The target was a DUF4231 domain-containing protein from Vibrio.

Target sequence: MNIDKYISDSIKHFKDKADHNKAEALWSFRIIMISSLATPLLISLNDDNFWGKVVPAILSSFVALGTTWLQKRQPQQLWKLYRSSQRKIEIEETSYRFEVDDYENVSDKEKLLVKRINQIKFDAHNSWESLVPAPTKDKSKS

Starting minibinder sequence: DDEEDAEEVKFGGEILRLLIKLSEKIMEKKGGDDPATRAILIFNIPSAIKAYPQFAELVEWEASQ

Structure prediction before any mutation:
């Protein structure tokens, strides 16, 4: 695997994870906002049992599900974590290609880049462990 | 993408504004002792008020990256 593929695979890894958590946050947001408005609207406009009580109760349950999902899964925080990691690698790639910052006068800029990308991956994993309450242990490869 | 996300935030803001207006109307119409209606309003409105700025802030943050 060459360096260009390692860069693109690392960026894609974080981009895919960020996009997934963004989608979770978006759908939780949609469920909360739409169900929160529809519930009292149906109560206000209907006096019958089904549309005035049963359907509003179901919609209120979806508000609770969306709210609980945001609290337990924390997709908003994971979205930010993975997007930040993606951007860090993209910035590091730019510094590597234009030989600026820490890549000025470096004898082996590819080695430095791989070291920095691996550090970004390690830092992201450590941040992920502090967000997730499950007792999952990752075996570091550094 | 950024344009689509901004439209989603705008739509959520309109929903929040309508929810607040509707809540005032329901309290006028049913402002007595309907505990089920009050429980739903007490839960749904704060959930929406909290969710909107959290999502909007992240969309704005991502667009600035």
């Amino acid at each position: 695997m060459n360096i260009d593929k390692y860069i693109s695979d690392s960026i894609k890894h974080f981009k895919d994870k960020a996009d997934h958590n963004k989608a979770e946050a978006l759908w939780s947001f949609r469920i909360i906002m739409i169900s929160s408005l529809a519930t009292p609207l149906l109560i206000s406009l209907n006096d019958d049992n089904f549309w005035g009580k049963v359907v509003p109760a179901i919609l209120s349950s979806f508000v609770a599900l969306g709210t609980t999902w945001l609290q337990k899964r924390q997709p908003q925080q994971l979205w930010k974590l993975y997007r930040s990691s993606q951007r860090k690698i993209e910035i590091e790639e730019t510094s590597y290609r234009f030989e600026v910052d820490d890549y000025e006068n470096v004898s082996d800029k590819e080695k430095l880049l791989v070291k920095r990308i691996n550090q970004i991956k390690f830092d992201a994993h450590n941040s992920w462990e502090s967000l997730v309450p499950a007792p999952t242990k990752d075996k570091s490869k550094s | 993408d950024d344009e689509e996300d901004a439209e989603e935030v705008k739509f959520g803001g309109e929903i929040l504004r309508l929810l607040i207006k509707l809540s005032e109307k329901i309290m006028e119409k049913k402002g007595g002792d309907d505990p089920a209606t009050r429980a739903i309003l007490i839960f749904n409105i704060p959930s929406a008020i909290k969710a909107y700025p959290q999502f909007a802030e992240l969309v704005e943050w991502e667009a600035s990256q």

Every structure and outcome here reflects a computer model's reading of the interface, and none was measured in a lab.

The first variant made four replacements in the binder, E8→L, I15→M, L41→A and F43→W, and scored far below the starting design. On the binder's first helix, leucine 8 could not keep glutamate's salt bridge to target R30, and methionine 15 met target F29 instead of M33 and L37. On the second helix, alanine 41 lost target P40, and tryptophan 43 kept target A64 but lost V63. No single cause could be separated out.

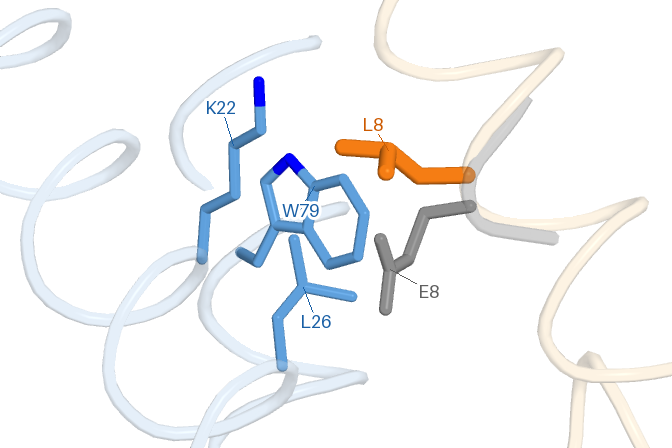
E8→L near target K22, L26 and W79, with the old binder overlaid on the new pose, the old side chain gray, the new one orange and target residues blue. Dashes in these pictures mark polar contacts in a single prediction; only those that persist from model to model count as bonds in the text.

I15→M, Y52→H, Q54→E and L58→M, again made on the starting design, were together predicted to be helpful. Flexible methionine 15 kept target M33 and L37 and added I34, perhaps covering that hydrophobic patch more fully. On the second helix, histidine 52 still lay against target F29, methionine 58 against Q76, W79 and K80, and glutamate 54 only grazed Q76. All four were carried forward as the running best.

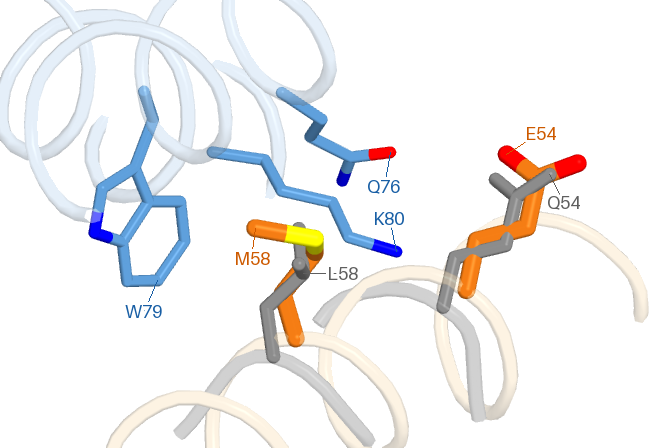
L58→M and Q54→E beside target Q76, W79 and K80.

Near the end of the second helix, W61→L with E62→W scored far below the running best. Tryptophan 61 had rested against target K80 and R83, while glutamate 62 had formed salt bridges to target K22 and R83 and a hydrogen bond to W79. Neither new side chain held a steady contact, and the binder shifted. This basic patch probably suited an acid better than a bulky, uncharged ring at 62.

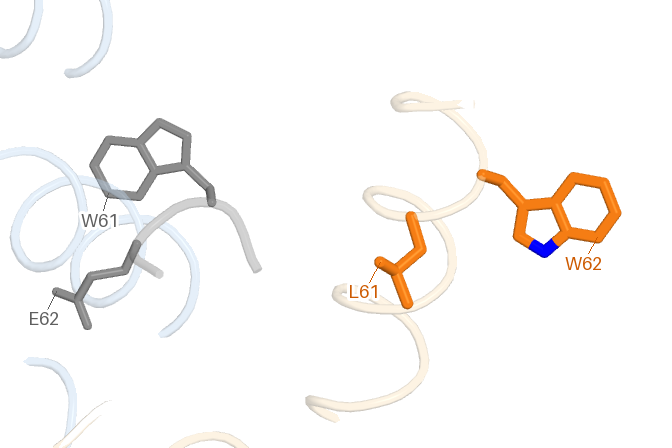
E62→W and W61→L, with the old binder overlaid on the new pose and no target residue near enough to draw.

The variant pairing L19→N with I40→Q scored above the running best. Leucine 19 had touched target S36, L37 and P40, and isoleucine 40 had touched A57. Now asparagine 19 hydrogen-bonded to both the side chain and backbone of target S36 while keeping L37. From the other helix, glutamine 40 bonded to the same backbone and lay against target T39 and P40. The amides plausibly satisfied a polar spot in a greasy surface, and both joined the running best.

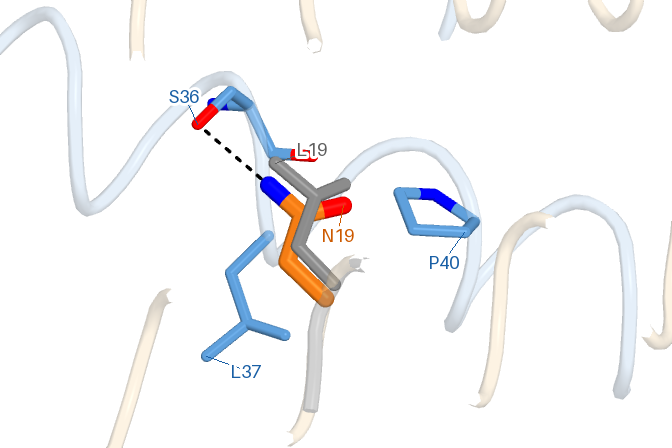
L19→N beside target S36, L37 and P40.

K30→L, H52→F, A56→P and M58→V were predicted to be very harmful as a set. The binder could not be placed reliably, so its new contacts were unknown. Leucine 30 removed the charge that had paired with target D47, and valine 58 offered less reach toward target Q76, W79 and K80. Position 56 had made no steady contact, but proline there may have distorted the helix.

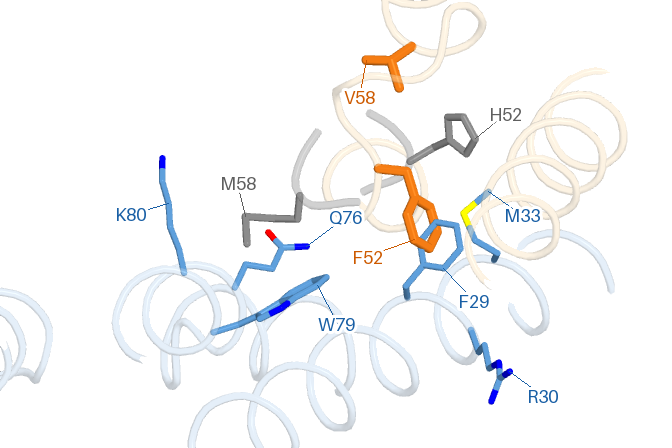
H52→F and M58→V overlaid on the earlier design's pose, with target F29, R30, M33, Q76, W79 and K80.

With D5→Y, F43→H, A48→V and H52→I, the binder scored far below the running best. Aspartate 5 had paired with target K22, phenylalanine 43 had covered V63 and A64, alanine 48 had met M33, and histidine 52 had met F29 and M33. No trustworthy arrangement emerged for the variant, leaving lost charge and altered packing as possible explanations only.

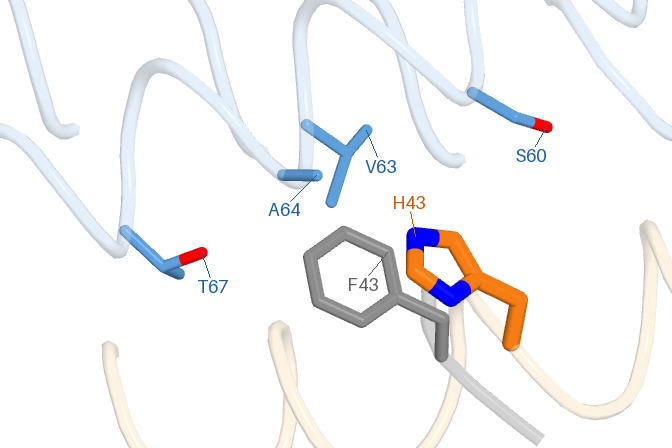
F43→H with target S60, V63, A64 and T67.

Next came E8→N and A48→V, a pair predicted to be very harmful. Asparagine 8 stayed against target L26 but reduced the salt bridge with R30 to a hydrogen bond. Valine 48 still met target M33, while binder L16 lost its contact there. Either the missing charge or crowding by a branched side chain could have been responsible.

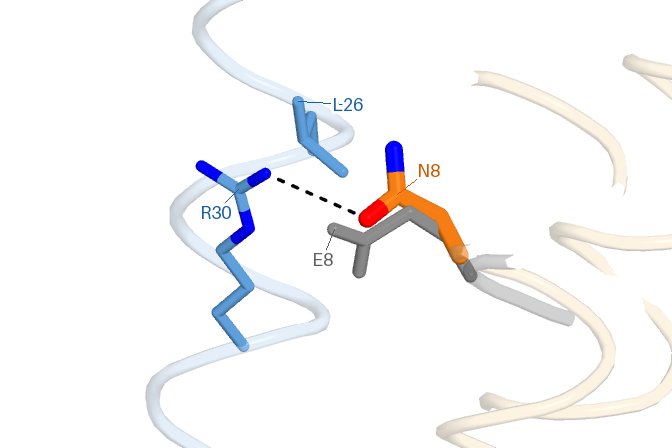
E8→N beside target L26 and R30.

F11→L, T37→I, Q40→M and S47→A scored about level with the running best and were not kept. Methionine 40 gave up the hydrogen bond to the target's S36 backbone but lay along T39, P56, A57 and S60. Isoleucine 37 made fuller contact with target I43, alanine 47 lost the bond to T67, and position 11 stayed off the interface. Added packing may have offset the lost hydrogen bonds.

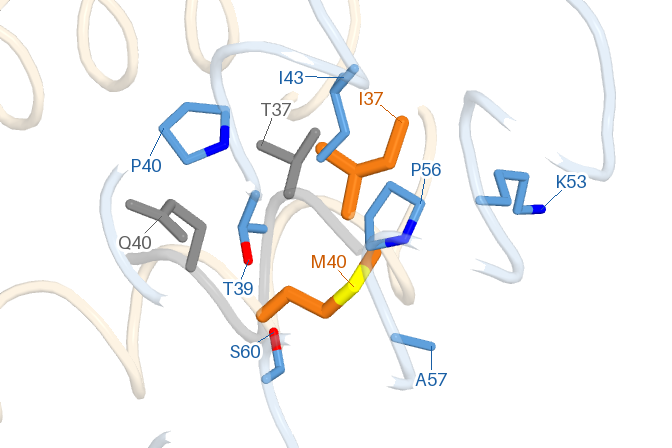
Q40→M and T37→I among target T39, P40, I43, K53, P56, A57 and S60.

S23→W together with N44→T scored far below the running best. Asparagine 44 had nestled among target S36, S60 and V63, hydrogen-bonding to S60, and serine 23 had just brushed P40. Threonine may have been too short or tryptophan too large, but the variant's placement was too uncertain to tell.

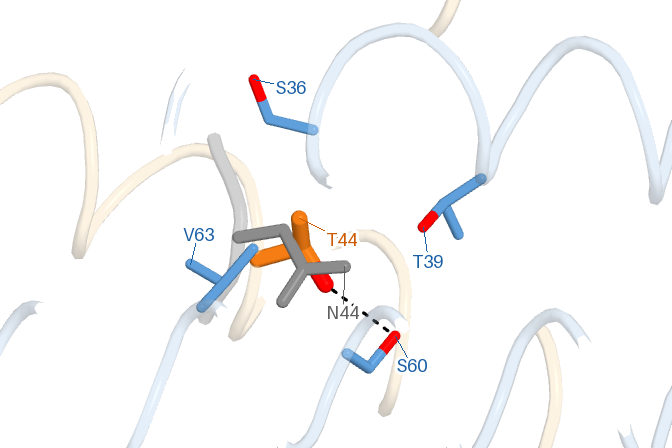
N44→T with target S36, T39, S60 and V63.

The replacements L22→Y and E62→G were predicted to do considerable harm. Tyrosine 22 kept leucine's contacts with target P40 and L41 and added a hydrogen bond to S44. Glycine 62, however, lost target K22, W79 and R83, and the binder moved. This echoed the earlier loss of binder E62 and suggested an anchoring role, although neither variant changed it alone.

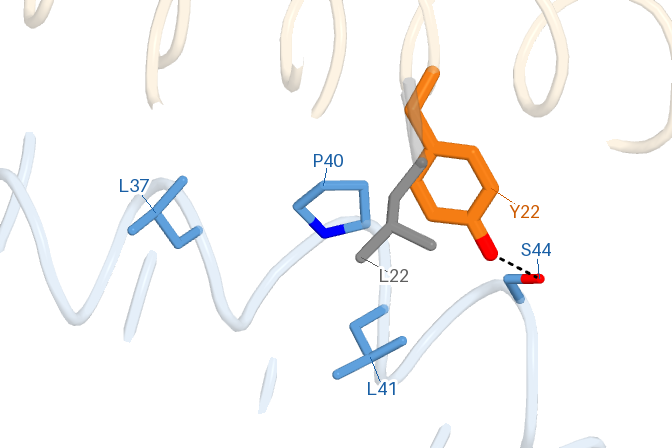
L22→Y beside target L37, P40, L41 and S44.

A variant carrying G12→H, N19→H, N44→K and F55→H scored far below the running best. It removed the asparagines that had bonded to target S36 and S60, along with the phenyl ring seated among A25, L26, F29 and W79. It also added bulk where glycine 12 had skimmed target F29 and M33. With no dependable model of the complex, the damage could not be apportioned.

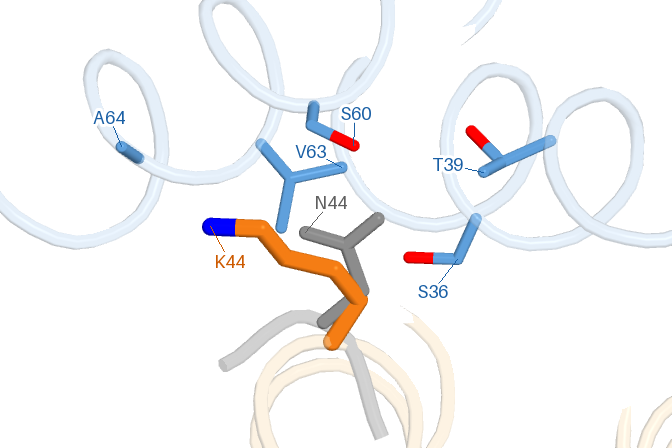
N44→K with target S36, T39, S60, V63 and A64.

F11→L, D33→K, S47→A and H52→F were predicted to be harmless but brought no gain, so the running best stood. Neither position 11 nor loop position 33 steadily touched the target, before or after. Phenylalanine 52 took over histidine's contacts with target F29 and M33, suggesting that either ring would serve. Alanine 47 again lost the hydrogen bond to target T67, which appeared dispensable.

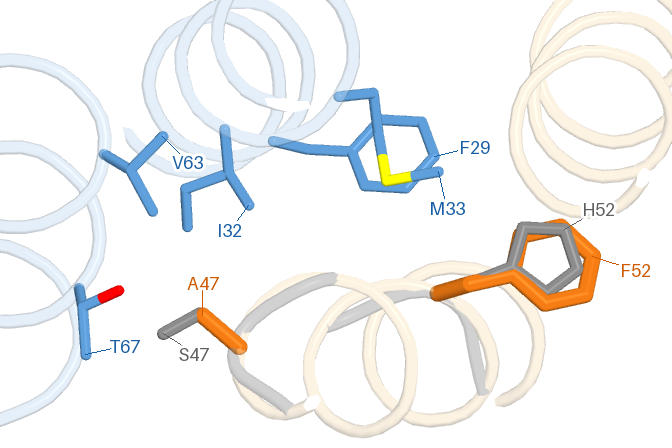
H52→F and S47→A near target F29, I32, M33, V63 and T67.

When S47→A was paired with M58→I, the variant scored far below the running best. Isoleucine 58 kept target Q76 and W79 but lost K80. Since alanine 47 had twice been tolerated, position 58 was the likelier cause. Isoleucine, like the valine tried there earlier, branches next to the backbone, which may have suited both the helix and the site poorly.

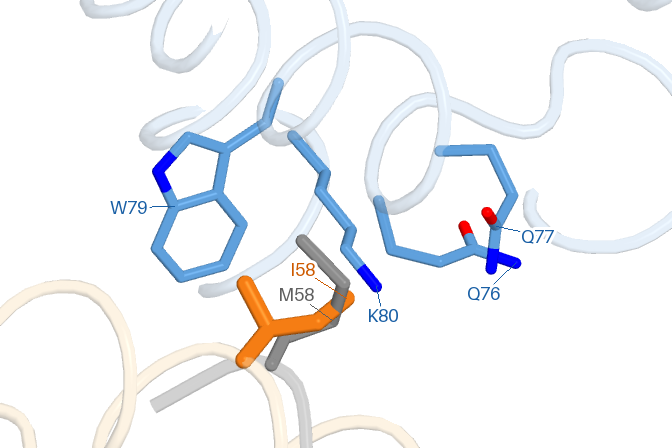
M58→I beside target Q76, Q77, W79 and K80.

For K30→E with A48→Y, the predicted effect was very harmful. Glutamate 30 found a salt bridge to target K53, but put a negative charge beside target D47, the lysine's former partner. Tyrosine 48 reached target F29 as well as M33, while binder M15 lost target M33 and I34. Repulsion and crowding were both plausible causes.

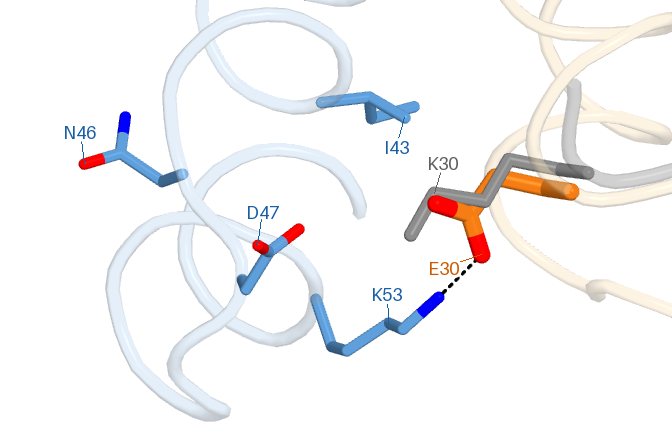
K30→E with target I43, N46, D47 and K53.

E54→Q and M58→L restored two starting residues and scored about the same as the running best, which stayed unchanged. Glutamine 54 only grazed target Q76, as glutamate had, and leucine 58 matched methionine's contacts with Q76, W79 and K80. The earlier gain involving these positions may therefore have owed more to binder position 15 or 52.

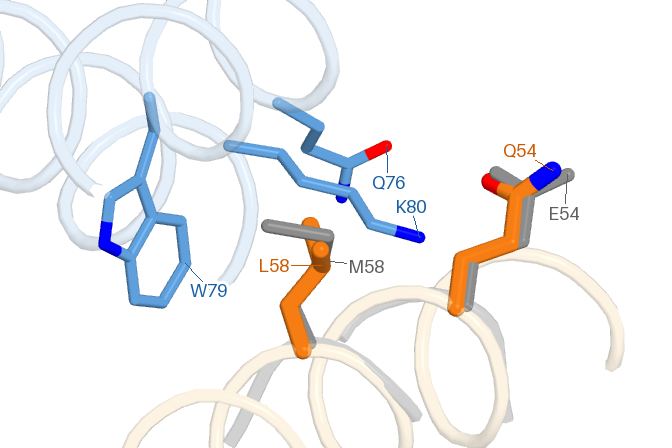
M58→L and E54→Q beside target Q76, W79 and K80.

Combining L22→I and F55→L put the binder far below the running best. Isoleucine 22 held target P40 but lost L41, and leucine 55 held target A25 and F29 but lost L26 and W79. Both side chains remained hydrophobic, so shape and reach seemed to matter at one or both sites.

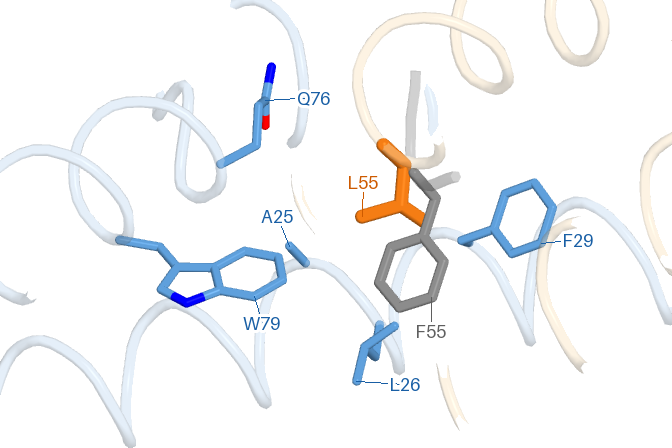
F55→L among target A25, L26, F29, Q76 and W79.

L22→W, A36→V, F43→W and A48→I each enlarged a side chain, and together were predicted to be very harmful. Tryptophan 22 added a hydrogen bond to target S44, and valine 36 added P56 and A57. But tryptophan 43 came away from target V63 and A64, and isoleucine 48 moved from M33 to F29 and I32. The extra bulk may have kept the helices from seating closely.

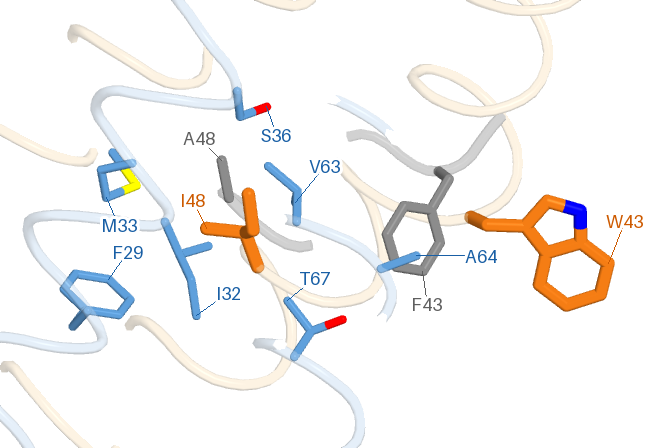
A48→I and F43→W with target F29, I32, M33, S36, V63, A64 and T67.

The variant with D5→E and F43→S scored far below the running best. Glutamate 5 paired with target K80 instead of K22, and little serine 43 lost the hydrophobic contact with V63 and A64. Binder Q40 also lost its bond to target S36, so the disturbance apparently spread beyond the replaced positions.

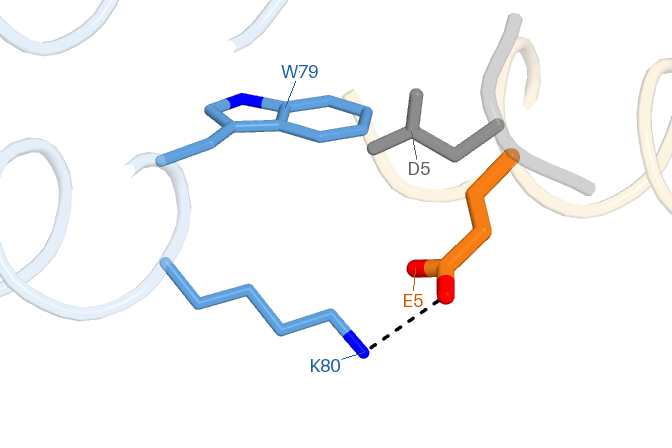
D5→E near target W79 and K80, with the old binder overlaid on the new pose.

S23→G and N44→S shortened two side chains and were predicted to be strongly harmful. Serine 44 lost asparagine's hydrogen bond to target S60 and only brushed the surrounding residues, as though too short for the site. Glycine 23 lost a faint contact with target P40 and may also have loosened the first helix.

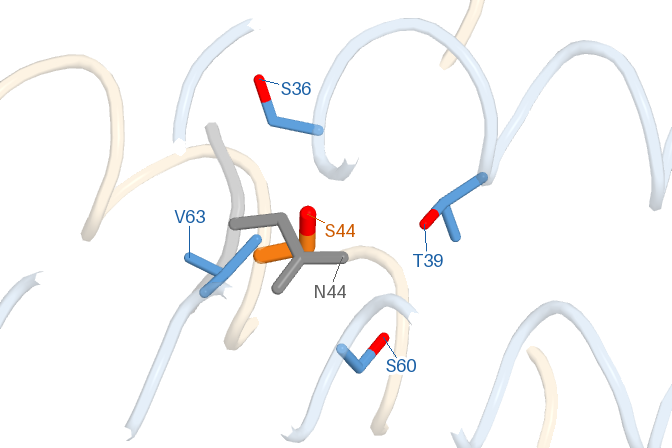
N44→S beside target S36, T39, S60 and V63.

The best design overall was the fourth variant, which carried I15→M, L19→N, I40→Q, Y52→H, Q54→E and L58→M. It scored far above the start, and its interface was predicted with confidence.

Its sequence: DDEEDAEEVKFGGEMLRLNIKLSEKIMEKKGGDDPATRAQLIFNIPSAIKAHPEFAEMVEWEASQ

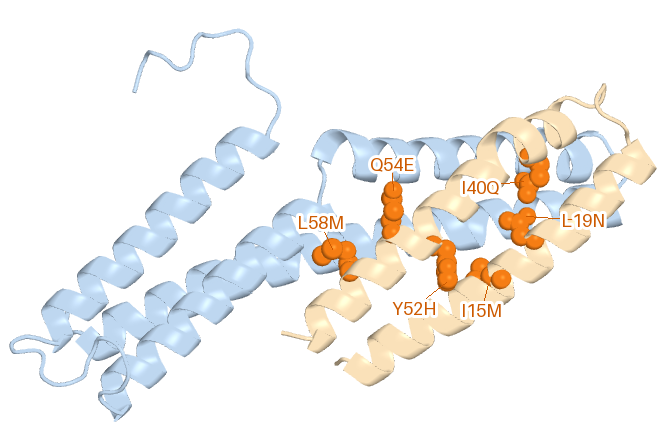
The whole final complex, with the target pale blue, the binder pale orange and side chains that differ from the start as orange spheres.

Because replacements always came in groups, the preferences at single positions remained inferences. The predictions favored closely fitted hydrophobic side chains on the binder: M15 against target M33, I34 and L37; L22 against target P40 and L41; F43 against target V63 and A64; and F55 among target A25, L26, F29 and W79. They also favored a small alanine at binder position 48, a ring at 52, methionine or leucine at 58, and tryptophan at 61.

Among polar residues, they favored binder amides at 19 and 44 for target S36 and S60, with glutamine or possibly methionine at 40. Around the edges they favored complementary charges, with binder acids at 5, 8 and 62 facing target K22, R30 and R83, and binder K30 facing target D47. The changes to avoid, by these predictions, were removing or reversing those charges, enlarging position 48, branching next to the backbone at 58, and replacing binder F43, N44 or F55.